# Design review: a nanobody against an archaeal 4Fe-4S dicluster protein

Target, a 4Fe-4S dicluster domain-containing protein (possibly one domain of it) from a Nitrososphaeria archaeon: MFNNMVSQFLSMSTWRGVPREIIPWYPTVIDELCNGCQKCFRMCPTKVYEWNEEKSVPIVRDPLKCIVGCSNCANACPTKAIMFPPIEILSSFERF

Starting binder, a 112-residue nanobody (VHH): EVQLVESGGGLVQAGGSLRLSCVASGITISLHAMAWYRQPPGNERDWVATIVKDFTFYADSVKGRFTVSRDNAKNTLYLQMNSLEPEDTATYYCWDPRTEIWGQGTLVTVSS

Structure prediction before any mutation:
């Protein structure tokens, strides 16, 4: 019944054949370092963030929408409040 | 050949704890990303947790109650399940996405 399991994964979002849900590639925000500039929230092409008006910091609302391997928001953050895992963890998911 | 063998399932009352094991052969478990899935009776398999290098990640429904870990010397993946709820009743599988190998599963039944 391997075909049934493959069909299940084909109906899911995947990265290089691996279900997106198991790949922990998304930002972590250190609120204490955030200056409230909204660059990350405004720039994200897949709208990973929502804005917390009360605290003036981003909320990682939809982490699985983050494009695997993208850290543009961390690079752009002026206070370095956004962290990603090391890119090297992605090789542990790749075949070959 | 790669094999994954789960064990540690059983019947437990709500609020209880279980520790599941997944013994791997044919791969070195510390070099792979590994996942736990569960399949509740009559339902699809749901992702539970991922461990990759020193990073662990959990589905919202199990955060704070479940902990994934591994013992590299025994080539074994663990899932510590605390504060179990009836909704945790499922067959639990470990999975290696690089080889696409599943284990046979271990049944956990949580009684109310």
């Amino acid at each position: 019944m391997f075909n049934n399991m493959v069909s299940q994964f084909l109906s899911m979002s995947t990265w290089r054949g691996v279900p997106r849900e198991i790949i922990p590639w998304y930002p972590t925000v250190i609120d204490e370092l955030c200056n409230g500039c909204q660059k990350c929230f405004r720039m994200c092409p897949t709208k990973v963030y929502e804005w917390n008006e009360e605290k003036s910091v981003p909320i990682v609302r939809d982490p699985l929408k983050c494009i695997v391997g993208c850290s543009n928001c961390a690079n752009a953050c002026p206070t370095k409040a956004i962290m990603f895992p090391p890119i090297e963890i992605l090789s542990s998911f790749e075949r070959f | 050949e790669v094999q994954l063998v789960e064990s540690g399932g059983g019947l437990v009352q709500a609020g209880g704890s279980l520790r599941l094991s997944c013994v791997a052969s044919g791969i070195t478990i510390s070099l792979h990303a590994m996942a736990w899935y569960r399949q509740p009776p009559g339902n699809e398999r749901d992702w539970v947790a991922t461990i990759v290098k020193d990073f662990t990640f959990y589905a919202d429904s199990v955060k704070g109650r479940f902990t994934v870990s591994r013992d590299n010397a025994k080539n074994t993946l663990y899932l510590q399940m605390n504060s179990l709820e009836p909704e945790d009743t499922a067959t639990y599988y470990c999975w290696d996405p690089r080889t696409e190998i599943w284990g046979q599963g271990t049944l956990v039944t949580v009684s109310s």

The site joins two stretches of the target, Val18 to Tyr26 and Pro85 to Arg95, each part helix and part loop. Nonpolar residues such as Ile22, Pro24, Ile89 and Phe93 lie among charged ones such as Glu21, Glu88 and Arg95. The nanobody meets them with all three CDR loops and some framework residues.

Nothing here is measured in a lab: every structure and every effect is a computed prediction. Numbering is sequential along each chain and follows no antibody scheme. Each round makes its swaps in the current lead, initially the starting binder, and is compared with it.

## 1. Phe57Val

Phe57Val sends predicted binding sharply up. In CDR2, both the old ring and the smaller valine rest against target Pro24. Elsewhere, binder Phe55 gains contact with target Pro85, while binder Tyr37 loses its hydrogen bond to target Glu21. Removing the phenyl ring may let the loop settle better, though the contacts do not fully explain so large a gain. This variant becomes the current lead.

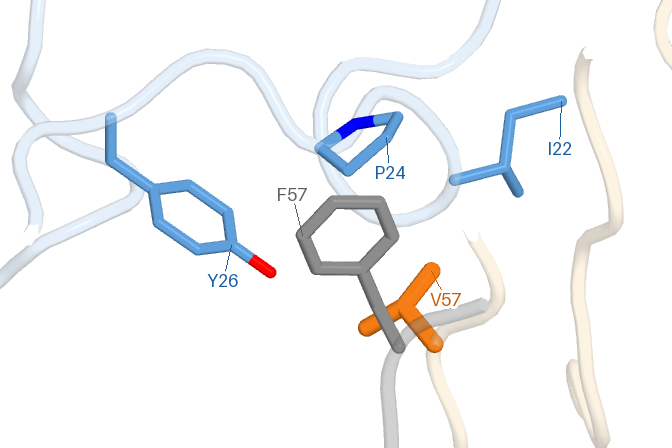
Phe57Val beside target Ile22, Pro24 and Tyr26, with the old side chain gray, the new one orange and target residues blue. Dashes in these pictures mark polar contacts in a single prediction; the text counts only contacts that most of the models share.

## 2. Phe55Asn

The predicted effect of Phe55Asn on binding is strongly negative. The CDR2 phenylalanine covers target Pro85, Pro86 and Ile89, whereas asparagine only grazes Pro24 and Pro85. Proline rings make good partners for an aromatic face, and a short polar amide probably cannot cover this nonpolar patch. Phe55 stays.

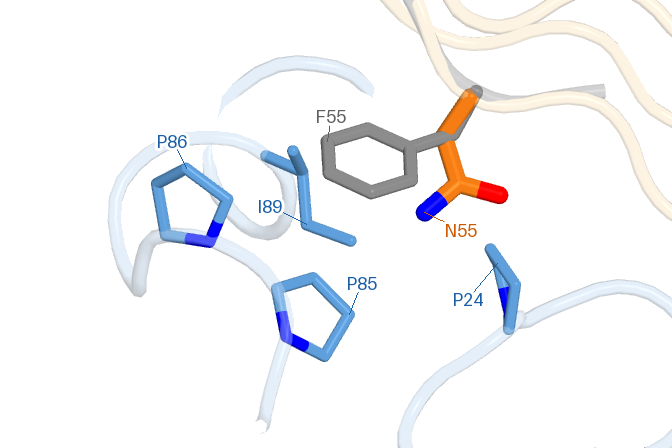
Phe55Asn with target Pro24, Pro85, Pro86 and Ile89.

## 3. Lys53Tyr

Introduced into the current lead, Lys53Tyr produces a large loss in predicted binding. The CDR2 lysine lies along target Glu88 and Ile89, and with tyrosine the binder has no reliable placement. A flexible, positive side chain plausibly suits a spot beside a glutamate better than a rigid ring does, although the lysine makes no salt bridge. The swap is dropped.

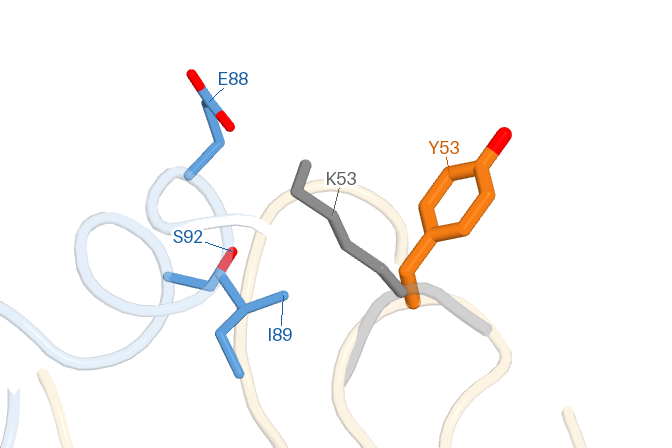
Lys53Tyr laid onto the earlier pose, near target Glu88, Ile89 and Ser92.

## 4. Ala33His and Pro97Gln

Together, Ala33His and Pro97Gln are predicted to reduce affinity greatly. In the current lead, Ala33 of CDR1 sits against target Ser92 and Phe93, with a backbone-to-backbone hydrogen bond to Ser92. Pro97 of CDR3 touches target Val18 and Ile22, and its backbone bonds to Arg95. The variant has no dependable docking arrangement. Both swaps put larger, polar groups against nonpolar surface, so either could be responsible, and neither is kept.

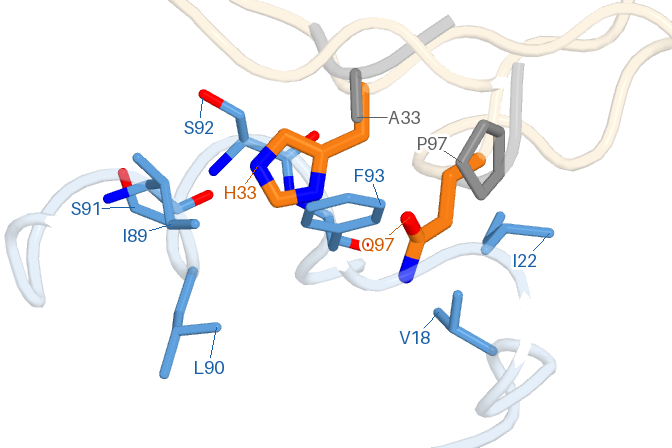
Ala33His and Pro97Gln laid onto the earlier pose, with target Val18, Ile22, Ser92 and Phe93.

## 5. Ala33Leu

One would expect the Ala33Leu variant to bind far more weakly than the current lead. Alanine's close fit against target Ser92 and Phe93 gives way to an uncertain complex. Leucine is nonpolar too, so size is the likely problem: where two backbones come near enough to hydrogen-bond, there may be little room for a side chain. Ala33 stays.

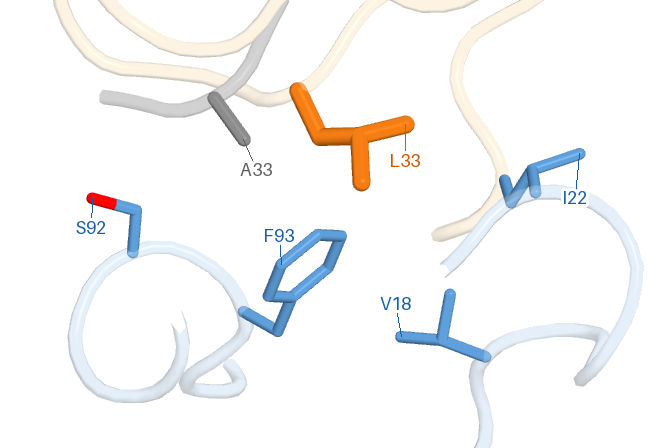
Ala33Leu with target Val18, Ile22, Ser92 and Phe93.

## 6. His32Phe

With His32Phe, predicted binding falls steeply. Either ring at this CDR1 position only brushes target Ser92, but in the variant, binder Arg98 loses its packing against target Ser92 and Phe93. The histidine may help position the neighboring CDR3, though its own contacts do not explain the loss. It is retained.

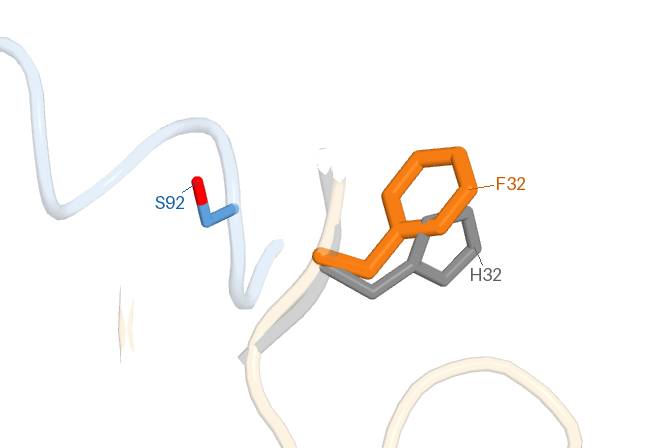
His32Phe beside target Ser92.

## 7. Leu31His and Glu100Tyr

The combined effect of Leu31His and Glu100Tyr on computed binding is heavily negative. Leu31 in CDR1 makes only glancing contact with target Ser92, while Glu100 in CDR3 lies against target Arg95 and forms a salt bridge with it. The variant cannot be placed with confidence. Tyrosine removes the charge pairing and histidine could disturb CDR1, but their effects cannot be separated. Both are discarded.

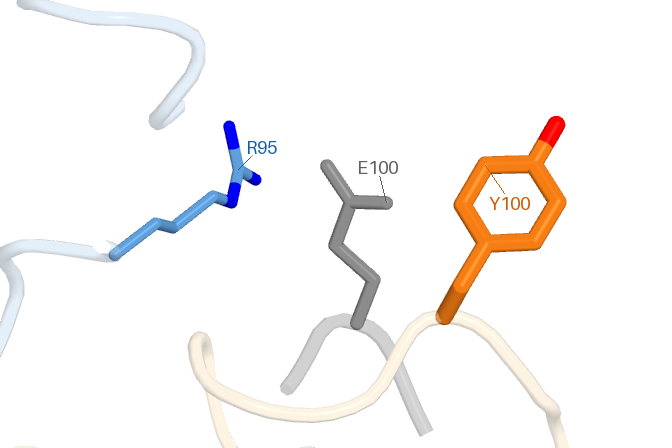
Glu100Tyr laid onto the earlier pose, beside target Arg95.

## 8. Arg98Leu

Placed in the current lead, Arg98Leu brings a severe drop in predicted binding. The CDR3 arginine runs along target Ser92, Phe93 and Glu94 and hydrogen-bonds to the Glu94 backbone. With leucine, no convincing complex emerges. A shorter, purely nonpolar side chain lacks arginine's reach and hydrogen-bond donors, which probably matter here. Arg98 stays.

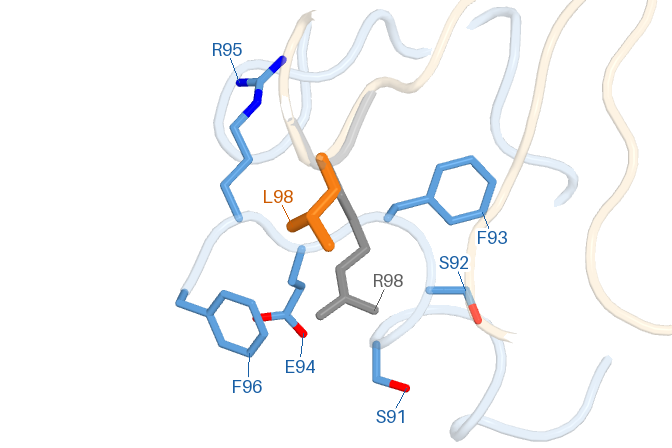
Arg98Leu laid onto the earlier pose, along target Ser91 to Phe96.

## 9. Val52Ile and Glu100Pro

The pairing of Val52Ile and Glu100Pro is a strongly affinity-reducing change in the prediction. Val52 in CDR2 nestles among target Pro24, Ile89 and Phe93, and Glu100 pairs with target Arg95. The variant's position on the target is unresolved. Isoleucine might overfill a snug space, or proline might distort CDR3 as it removes the salt bridge. Neither goes forward.

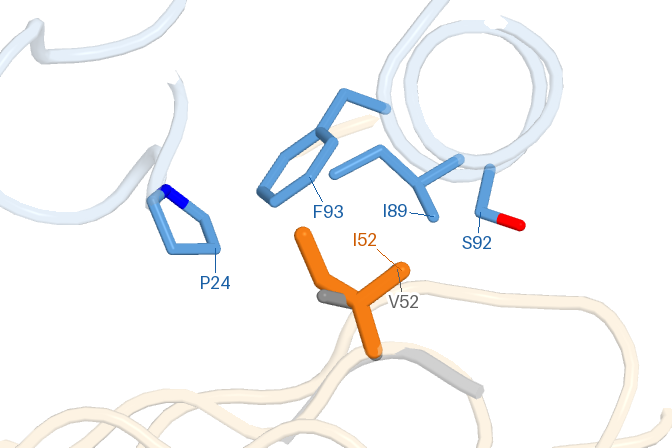
Val52Ile laid onto the earlier pose, among target Pro24, Ile89, Ser92 and Phe93.

## 10. Thr50Ser and Lys53Asn

With Thr50Ser and Lys53Asn, the binder is expected to hold the target much more weakly. Thr50 in CDR2 hydrogen-bonds to the backbone of target Ile22 and packs against Ile22 and Phe93, while Lys53 lies along target Glu88 and Ile89. No trustworthy pose remains. Serine keeps the hydroxyl but lacks the methyl, and asparagine gives up length and charge. Either could cost packing, and both are rejected.

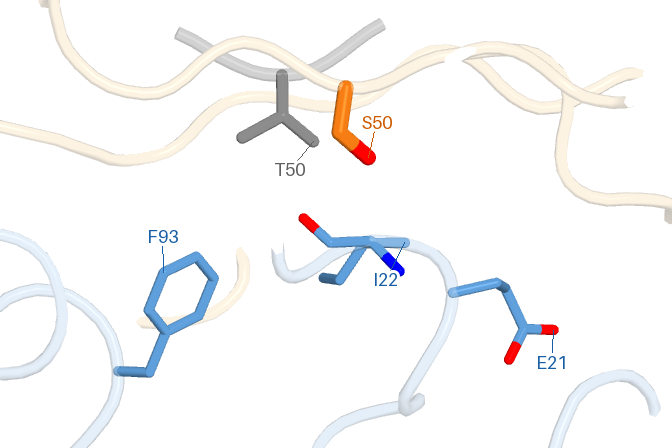
Thr50Ser with target Glu21, Ile22 and Phe93.

## 11. Leu31Met and Glu100Val

On making Leu31Met and Glu100Val, predicted binding goes far down. The starting contacts are again binder Leu31's light touch on target Ser92 and binder Glu100's salt bridge to target Arg95, and the new complex is too uncertain to read. As in round 7, both positions change at once, so the loss cannot be pinned on the salt bridge. The current lead stands.

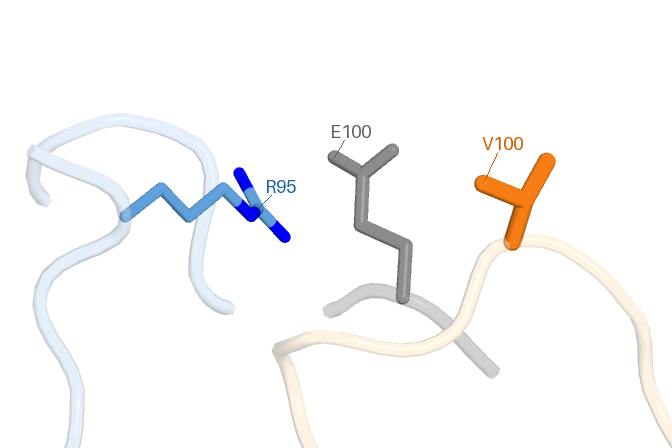
Glu100Val laid onto the earlier pose, next to target Arg95.

## 12. Pro97Arg

The modelled effect of Pro97Arg on binding is negative. Arginine keeps proline's contact with target Val18, reaches Phe93 and Arg95, and hydrogen-bonds to the Phe93 backbone. However, it gives up Ile22 and the backbone bond to Arg95, and brings its positive charge close to that target arginine.

Nearby, binder Trp95 loses target Pro19, and binder Arg98 loses target Ser92 and Phe93. New contacts form from binder His32, Phe55 and Thr56 to target Phe96, Pro24 and Tyr26, respectively. Repulsion and looser CDR3 packing seem to outweigh these gains, and Pro97 stays.

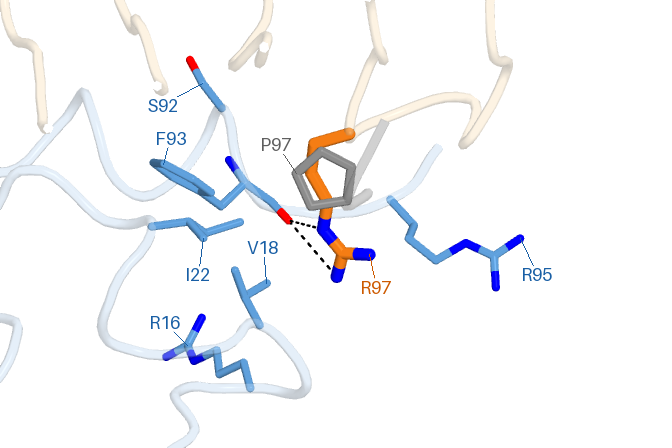
Pro97Arg with target Val18, Ile22, Phe93 and Arg95.

## 13. Thr50Ile and Val52Ile

Added to the current lead, Thr50Ile and Val52Ile cause a major loss in predicted binding. Both original residues touch target Phe93, and the variant finds no well-defined pose. Isoleucine at 50 lacks the hydroxyl to bond with the backbone of target Ile22, and both swaps add bulk, so crowding is plausible. Val52Ile appears in two losing pairs but never alone, leaving its share unknown. Neither swap is kept.

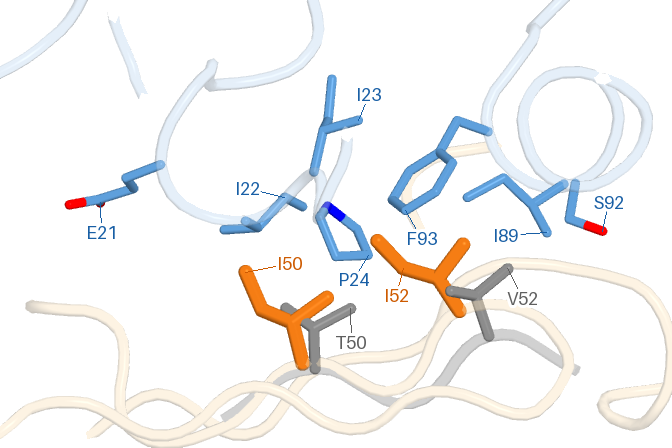
Thr50Ile and Val52Ile laid onto the earlier pose, with target Ile22, Pro24, Ile89 and Phe93.

## 14. Phe55Tyr and Val57Asn

For the complex, Phe55Tyr with Val57Asn is predicted to enhance affinity. Tyrosine preserves the aromatic cover over target Pro85, Pro86 and Ile89. Asparagine keeps valine's contact with target Pro24 and adds packing and a hydrogen bond with Tyr26, while binder Arg98 slips off target Ser92. The new link to Tyr26 is a plausible source of the gain, but neither swap is tested alone. Both enter the current lead.

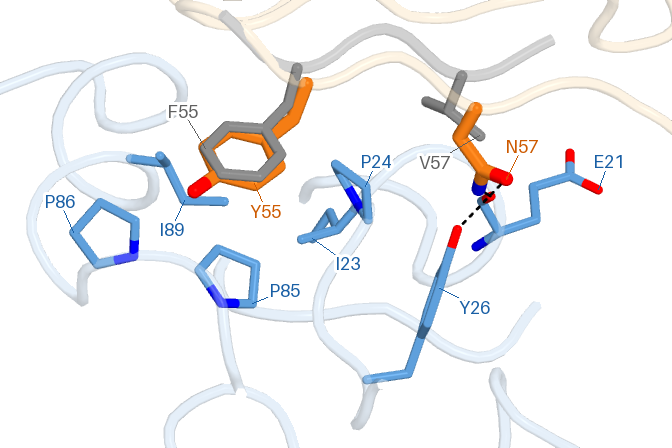
Phe55Tyr and Val57Asn with target Pro24, Tyr26, Pro85, Pro86 and Ile89.

## 15. Asn57His and Glu100Thr

One would expect Asn57His with Glu100Thr to bind more tightly than the current lead. Histidine retains asparagine's contacts with target Pro24 and Tyr26, hydrogen bond included, while also touching Ile22 and bonding to the Glu21 backbone. Threonine still rests on target Arg95 without a salt bridge, and binder Arg98 regains target Ser92.

Histidine's wider reach may drive the gain, though the credit belongs to the pair. The salt bridge is evidently dispensable in this setting, and position 57 can accommodate a polar ring. Both swaps carry forward.

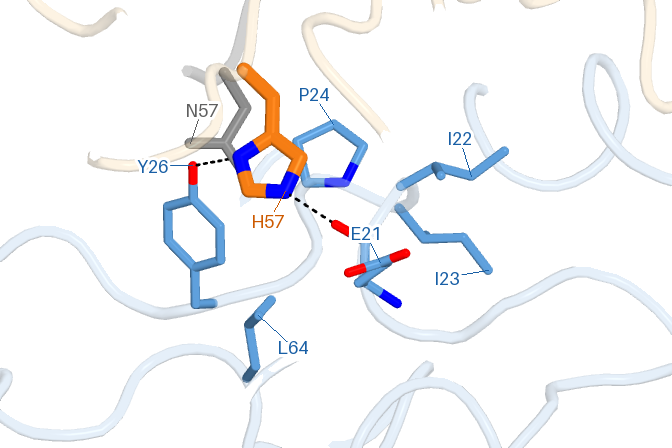
Asn57His with target Glu21, Ile22, Pro24 and Tyr26.

## 16. Thr28Ile and Ala33Gly

After Thr28Ile and Ala33Gly, predicted binding stays about where it was. Position 28 in CDR1 has no persistent target contact with either residue. Glycine keeps the backbone hydrogen bond to target Ser92 but loses alanine's packing on Ser92 and Phe93, while binder His32 picks up target Phe96. Set beside round 5, this suggests that smallness matters more at 33 than the methyl group does. The current lead is unchanged.

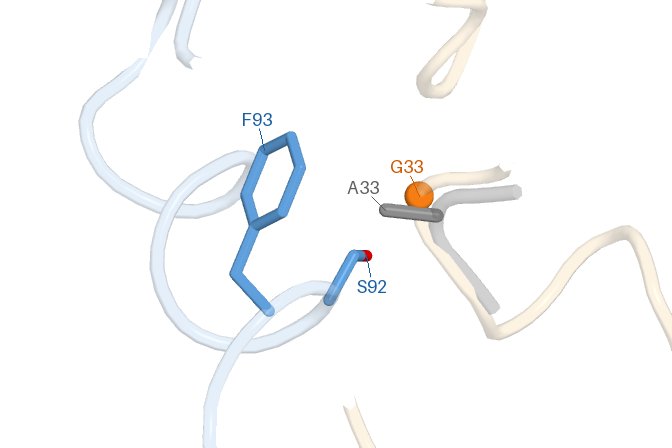
Ala33Gly beside target Ser92 and Phe93.

## 17. Thr50Tyr and Arg98Gln

The predicted effect of Thr50Tyr with Arg98Gln is strongly negative, and the binder docks differently. Tyrosine leaves threonine's partners, target Ile22 and Phe93, to lie on Phe84, Pro85 and Pro86 and bond to the Phe84 backbone. Glutamine touches target Met83 in place of arginine's Ser92 to Glu94 stretch. These contacts belong to a less favorable arrangement, probably adopted because the swaps disrupt the original fit. Neither is kept.

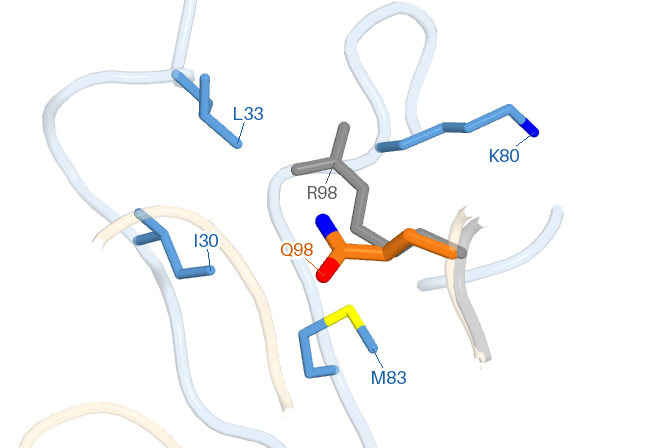
Arg98Gln, with the old binder laid onto the new pose, near target Ile30, Leu33, Lys80 and Met83.

## The final design

The best design overall comes from round 15 and differs from the start by Phe55Tyr, Phe57His and Glu100Thr. It is predicted to bind far better than the starting nanobody, with a confidently modelled interface.

Final sequence: EVQLVESGGGLVQAGGSLRLSCVASGITISLHAMAWYRQPPGNERDWVATIVKDYTHYADSVKGRFTVSRDNAKNTLYLQMNSLEPEDTATYYCWDPRTTIWGQGTLVTVSS

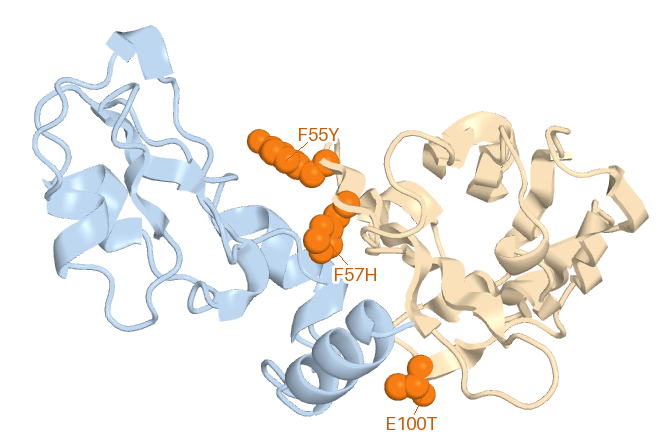
The final complex, with the target pale blue, the binder pale orange and side chains that differ from the start as orange spheres.

## What this target wants

The predictions favor a close fit around target Ile22 and Phe93. Binder Tyr37, Trp47, Trp95 and Pro97 surround Ile22, Val52 meets Phe93, and Thr50 touches both while bonding to the Ile22 backbone. Every variant altering 50 or 52 fares much worse, though always with two swaps at once, so threonine and valine are the safest choices.

Gains center on CDR2. The predictions favor an aromatic residue at binder position 55, over target Pro85, Pro86 and Ile89. At 57, valine beats phenylalanine, and the best designs carry a polar residue that reaches target Tyr26, with histidine also bonding to the Glu21 backbone.

Along target Ser92 to Arg95, they favor a tiny binder residue at 33, proline at 97 and arginine at 98, with His32 and Lys53 preserved nearby. Position 100 can do without a negative charge, although threonine is the only replacement seen in an improved design. The changes to avoid are bulk at 33, a short polar side chain at 55, phenylalanine at 32, tyrosine at 53, loss of Arg98, and a positive charge at 97 beside target Arg95.